Designing a minibinder against immunity protein Imm1

Target, immunity protein Imm1 (possibly a single domain of it): MANVEAYYKNGAGATMLSSAADVDALVDAVLAEPFENSVIALYSNDRPQTEQGYPDHELRIALYAEAKVGGIRYAGSDRTARGVWYVPGAVSERDEPFYYYQGHDEGWPQDSEVSIEQVRQAIRQFVEDNGARPSGPEWAEWPENVA

Starting binder: MKIKRIGVDDEEWEIAEEVAAEVNEEFSDNPGIRLRLILYDGVLIIIAPEEQIERFLELFAERR

All structures and outcomes here come from computed models of the complex, not from measurements.

1. What happens when binder Ala21 goes to Val and Leu37 to Phe, given that both touch the target's Tyr54, Ala21 through a backbone hydrogen bond? The variant ranks far worse than the starting design and has no reliable pose. The larger side chains may crowd the tyrosine, though neither can be blamed alone.

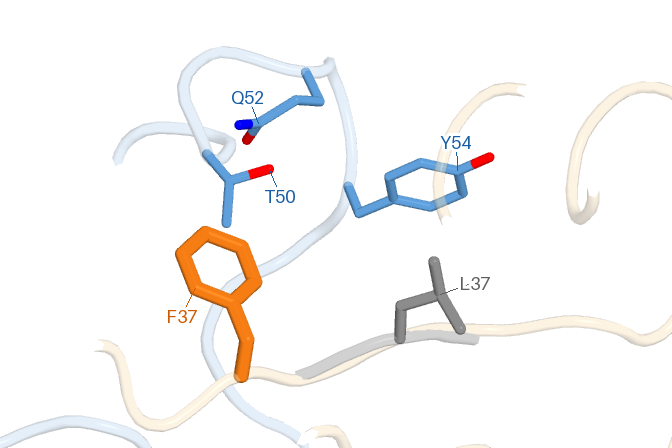
Leu37 to Phe, overlaid on the earlier pose near target Thr50, Gln52 and Tyr54, with the old side chain gray, the new orange and target residues blue. Only one of the repeated predictions is pictured each time, with dashes for its possible hydrogen bonds; some don't hold up in repeat predictions, and the text doesn't count them.

2. Binder Arg5 touches the target's Val84, hydrogen-bonds to its Trp142 backbone and forms a salt bridge with its Glu144. How does Arg5 to Lys fare? It ranks worse, and its placement is uncertain. Lysine keeps the charge, so arginine's reach and multiple hydrogen-bond donors probably matter.

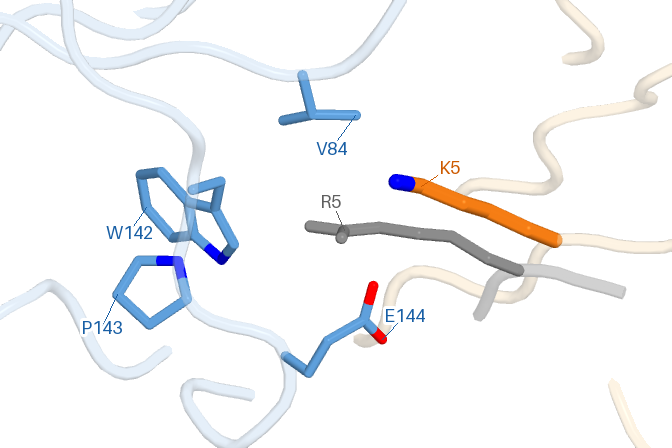
Arg5 to Lys beside target Val84, Trp142 and Glu144.

3. In the binder's strands, Ile3 meets the target's Arg73, Val84, Trp142 and Ala147 backbone, while Ile47 grazes its Glu58, Arg60 and Arg73. What follows from Ile3 to Leu with Ile47 to Thr? The pair ranks better and becomes the incumbent. Leu3 retains only Val84 and Thr47 remains marginal, so the contacts explain neither the gain nor which mutation supplies it.

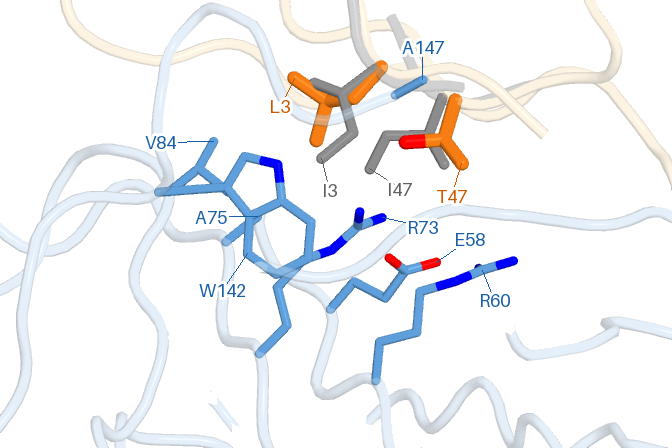
Ile3 to Leu and Ile47 to Thr among target Glu58, Arg60, Arg73, Val84 and Trp142.

4. Binder loop residue Pro49 rests on the target's His104. What does Pro49 to Gln do? It ranks level with the incumbent and is not kept. Glutamine adds a hydrogen bond to His104, perhaps offset by bonds lost elsewhere to the target's Tyr54 and Gln102.

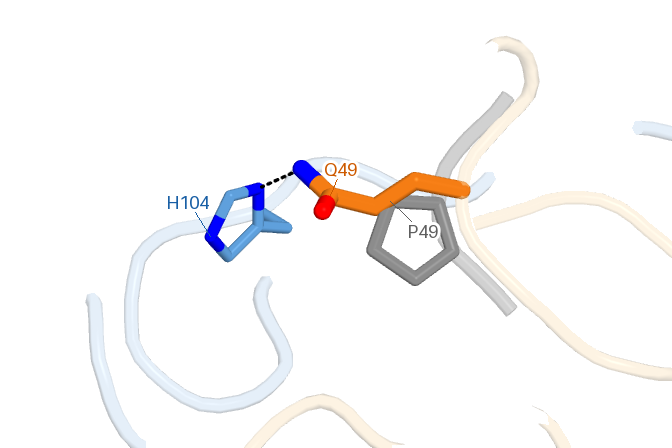
Pro49 to Gln beside target His104.

5. How does Ile33 to Leu compare, in a binder loop that lies against the target's Tyr101, Gln102 and His104? It ranks better and takes over as incumbent. Leu33 touches Tyr101 and His104, and binder Arg36 gains contact with target Pro55. Moving the branch point away from the backbone may seat the side chain more comfortably against the rings.

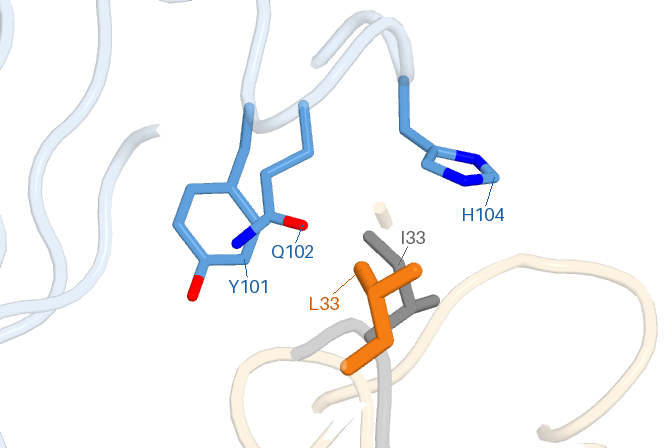
Ile33 to Leu with target Tyr101, Gln102 and His104.

6. On the binder's second strand, Leu37 leans on the target's Tyr54. What comes of Leu37 to Arg? This ranks far worse, with no dependable model of the complex. A long, charged side chain probably suits this hydrophobic spot poorly.

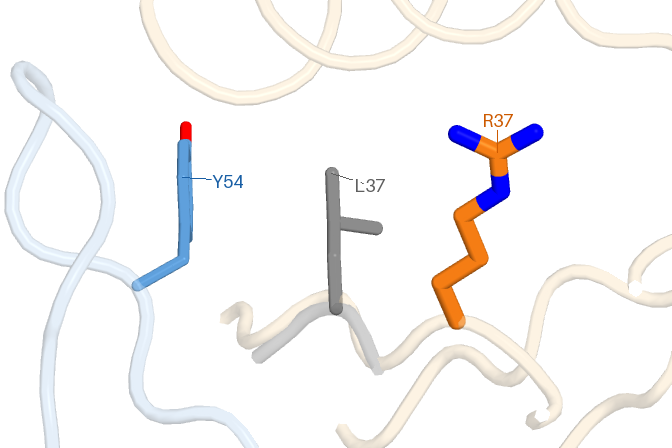
Leu37 to Arg, overlaid on the earlier pose beside target Tyr54.

7. Where does Arg5 to His land, when the incumbent's arginine touches the target's Val84 and bonds to its Trp142 backbone? It ranks worse. Histidine only brushes Val84 and loses the hydrogen bond, again suggesting a need for arginine's long, forked side chain.

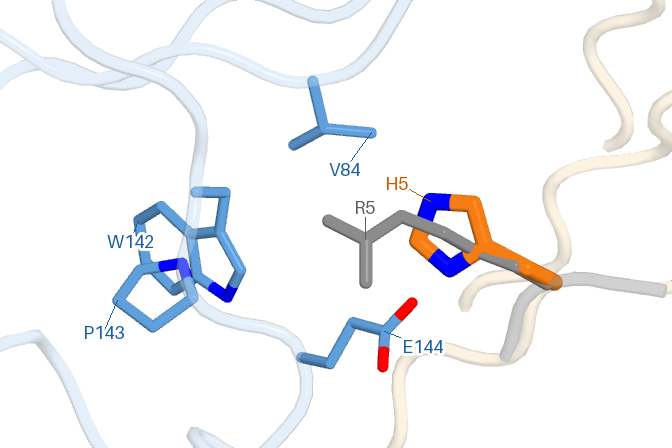
Arg5 to His near target Val84, Trp142 and Glu144.

8. Binder Tyr40, on the second strand, covers the target's Ser77, Arg82 and Gly83. What is the effect of Tyr40 to Thr? The ranking hardly moves, and the incumbent stays. Threonine still reaches Ser77 and Arg82, so the ring appears dispensable.

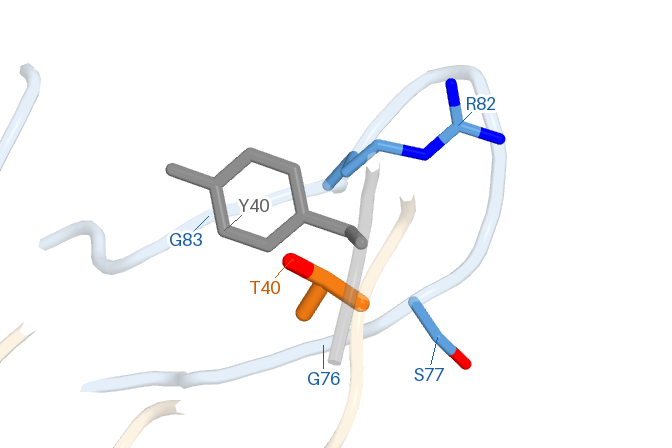
Tyr40 to Thr against target Ser77, Arg82 and Gly83.

9. In the binder's loops, Leu33 contacts the target's Tyr101 and His104, and Asp41 forms a salt bridge with its Arg82. How do Leu33 to Ile and Asp41 to Gly fare together? They rank worse. Ile33 regains target Gln102, but the salt bridge disappears. Undoing trial 5 probably contributes, leaving the cost of glycine unclear.

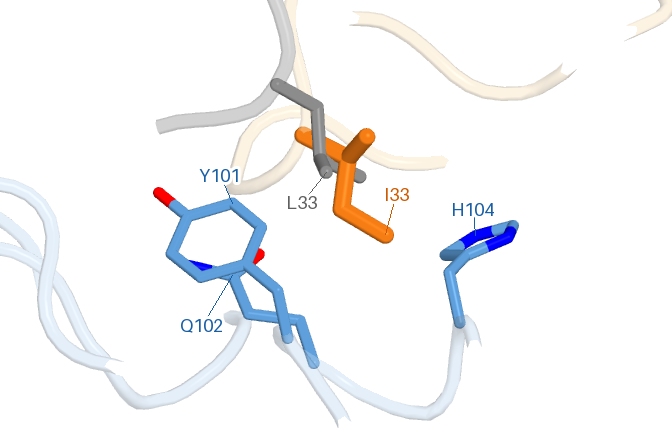
Leu33 to Ile with target Tyr101, Gln102 and His104.

10. What about Lys2 to Tyr with Arg5 to Leu, where binder Lys2 skims the target's Ala147 and Arg5 engages its Val84 and Trp142? The result ranks worse. Tyr2 picks up Val84 and Trp142, but Leu5 has no lasting contact, and binder Met1 loses the target's Tyr101, His104 and Asp105. The first strand may have shifted.

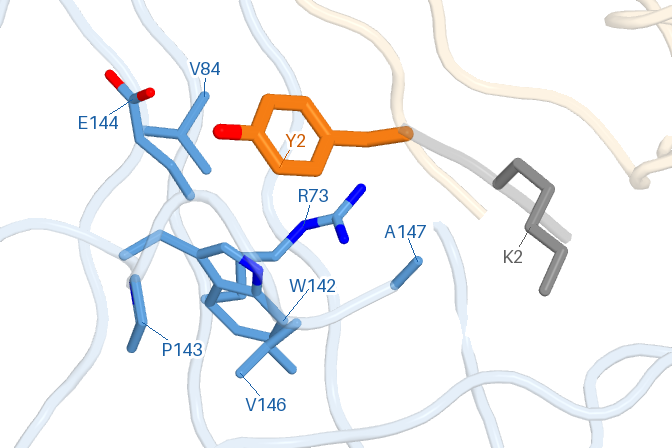
Lys2 to Tyr near target Val84, Trp142 and Ala147.

11. Binder Arg36, on the second strand, hydrogen-bonds to the target's Tyr43 and touches its Pro55. How does Arg36 to Trp rank? Worse than the incumbent. Tryptophan trades those partners for packing and a hydrogen bond with target Glu58, while binder Leu37 loses target Tyr54. The rigid ring may be too bulky here.

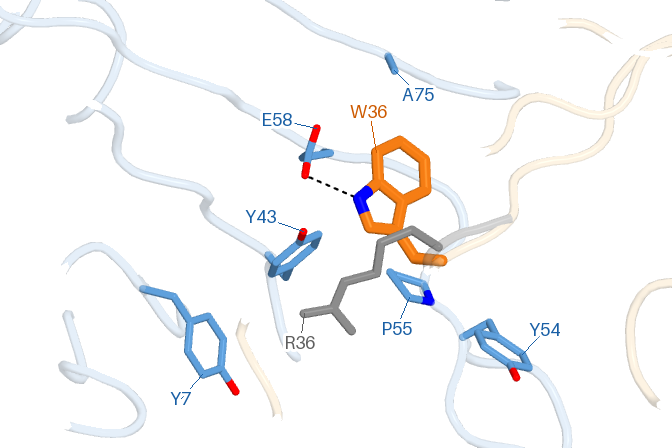
Arg36 to Trp among target Tyr43, Tyr54, Pro55 and Glu58.

12. Binder Tyr40 lies over the target's Ser77, Arg82 and Gly83, and Ile45, on the third strand, over its Gly83 and Val84. What do Tyr40 to Lys and Ile45 to Val bring? A far worse ranking, without a trustworthy pose. Lysine could repel Arg82 and valine could leave a gap, but the effects cannot be separated.

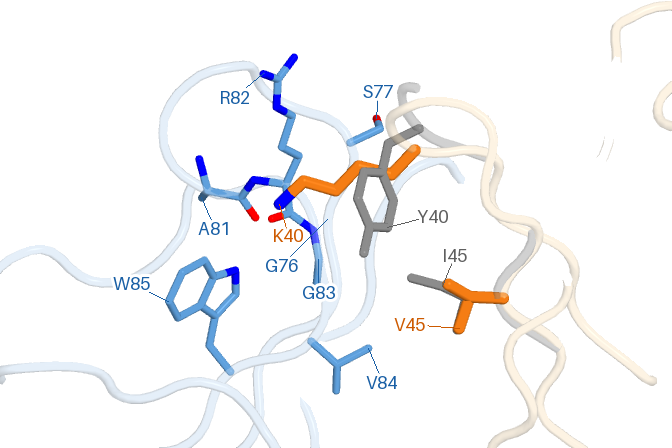
Tyr40 to Lys and Ile45 to Val, overlaid on the earlier pose near target Ser77, Arg82, Gly83 and Val84.

13. What results from Leu3 to Gln with Glu17 to Leu, when binder Leu3 sits on the target's Val84 and helix residue Glu17 grazes its Thr50, Gln52 and Tyr54? The combination ranks far worse. Gln3 swaps Val84 for a hydrogen bond to target Arg73, and Leu17 settles against Gln52 and Tyr54. Lost hydrophobic packing at position 3 is one possible cause.

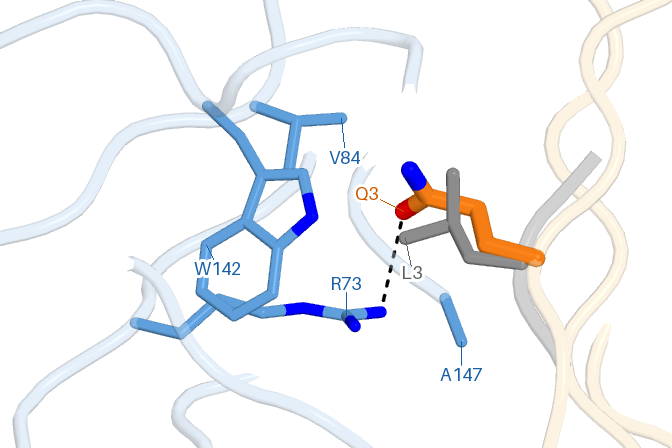
Leu3 to Gln near target Arg73, Val84 and Trp142.

14. Binder helix residue Ala20 touches the target's Tyr54, and Leu33 its Tyr101 and His104. Where do Ala20 to Tyr and Leu33 to Thr place the design? It ranks far worse. Tyr20 still meets Tyr54, but binder Ala21 loses its bond there, and Thr33 keeps only His104. Crowding at the helix or weaker loop packing could be responsible.

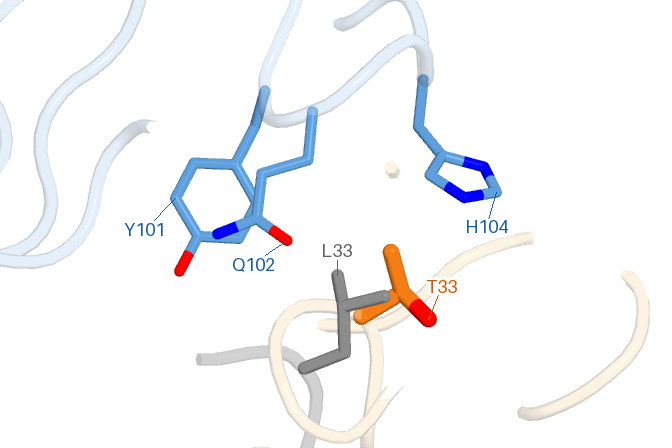
Leu33 to Thr with target Tyr101, Gln102 and His104.

15. How does the binder respond to Leu37 to Ala, at the strand position touching the target's Tyr54? It ranks worse. Alanine scarcely reaches Tyr54 or the neighboring Pro55. Together with trial 6, this suggests the position needs some nonpolar bulk.

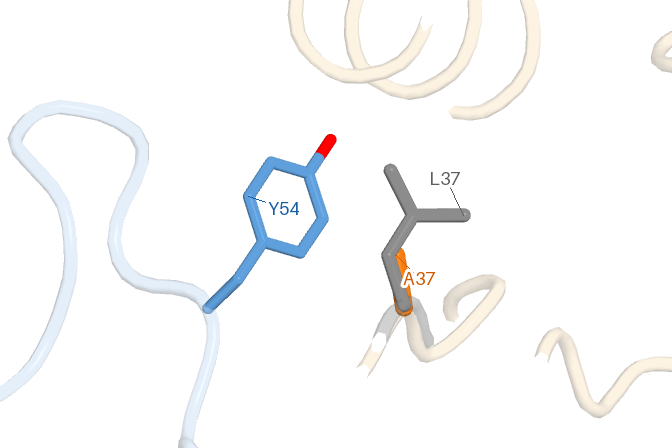
Leu37 to Ala beside target Tyr54.

16. What does Arg36 to Leu do, given the binder arginine's contacts with the target's Tyr43 and Pro55? It ranks about the same and is set aside. Leucine nestles against target Tyr43 and Glu58 without a hydrogen bond. Unlike tryptophan, it preserves the Tyr43 packing, which may matter more than charge.

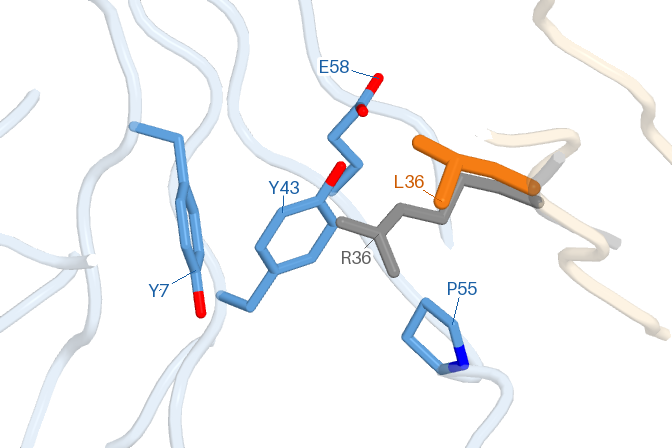
Arg36 to Leu among target Tyr43, Pro55 and Glu58.

17. Binder Leu39, on the second strand, has only a glancing contact with the target's Ser77. What happens with Leu39 to Tyr? It ranks better, giving a new incumbent. Tyrosine is just as peripheral, but binder Ile38 gains Ser77, while Arg36 and Leu37 lose target Pro55 and Tyr54, respectively. The contacts offer no clear explanation, and the benefit may be indirect.

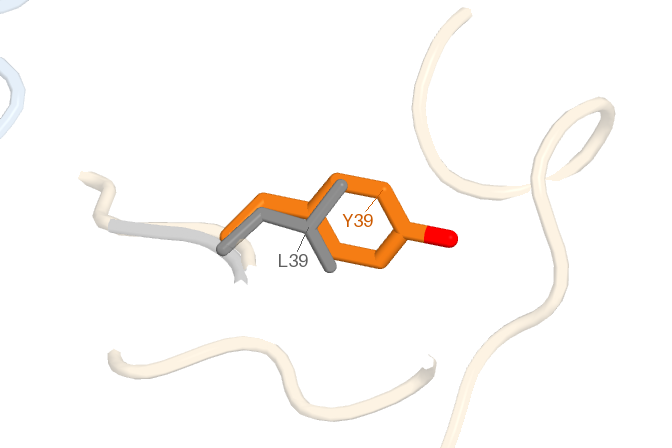
Leu39 to Tyr, with no target residue near enough to draw.

18. Binder Ala21 bonds through its backbone to the target's Tyr54, and Leu33 now touches its Tyr101, Gln102 and His104. How do Ala21 to Glu and Leu33 to Trp compare? They rank far worse. Glu21 bonds to Tyr54 and Trp33 meets Tyr101 and His104, but binder Asn30, Pro31 and Gly32 lose contacts with target Asn10, Tyr7 and Tyr101, respectively. Tryptophan may displace the loop, though glutamate could share the blame.

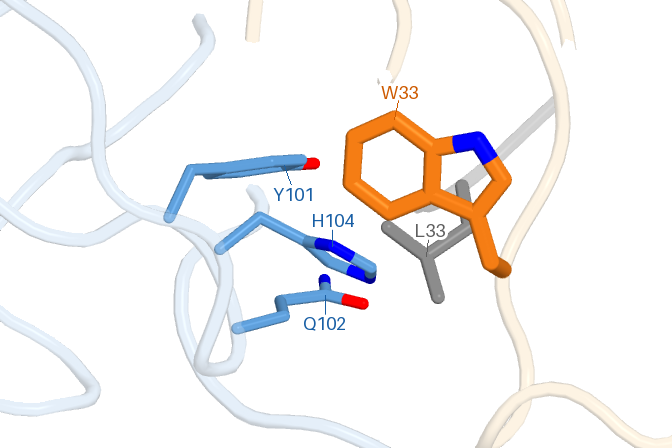
Leu33 to Trp with target Tyr101, Gln102 and His104.

The best design is the incumbent from trial 17, carrying Ile3 to Leu, Ile33 to Leu, Leu39 to Tyr and Ile47 to Thr. It ranks far better than the start, and its interface is predicted with confidence.

Final binder: MKLKRIGVDDEEWEIAEEVAAEVNEEFSDNPGLRLRLIYYDGVLIITAPEEQIERFLELFAERR

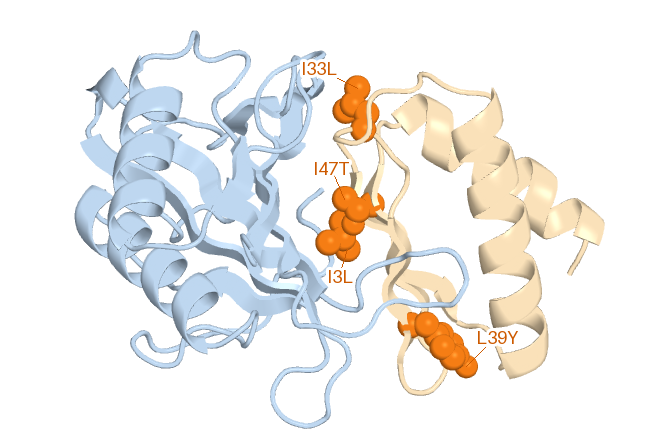
The final complex, with the target pale blue, the binder pale orange and mutated side chains as orange spheres.

The predictions favor a binder with arginine at position 5, reaching the target's Trp142 backbone and Glu144, and leucine at 33, against its Tyr101 and His104. Leucine is also preferred at 37, near target Tyr54, and tyrosine at 39, at the interface's edge. Binder position 36 accepts arginine or leucine against target Tyr43, and 40 accepts tyrosine or threonine. Untested binder residues Met1, Asn30 to Gly32 and Ile38 supply further contacts.

Evidence from paired mutations more tentatively supports keeping the binder's hydrophobic Leu3 and Ile45 on target Val84, small Ala20 and Ala21 beside target Tyr54, and acidic Asp41 opposite target Arg82. The models argue against replacing binder Arg5, putting arginine or alanine at 37, or putting tryptophan at 36.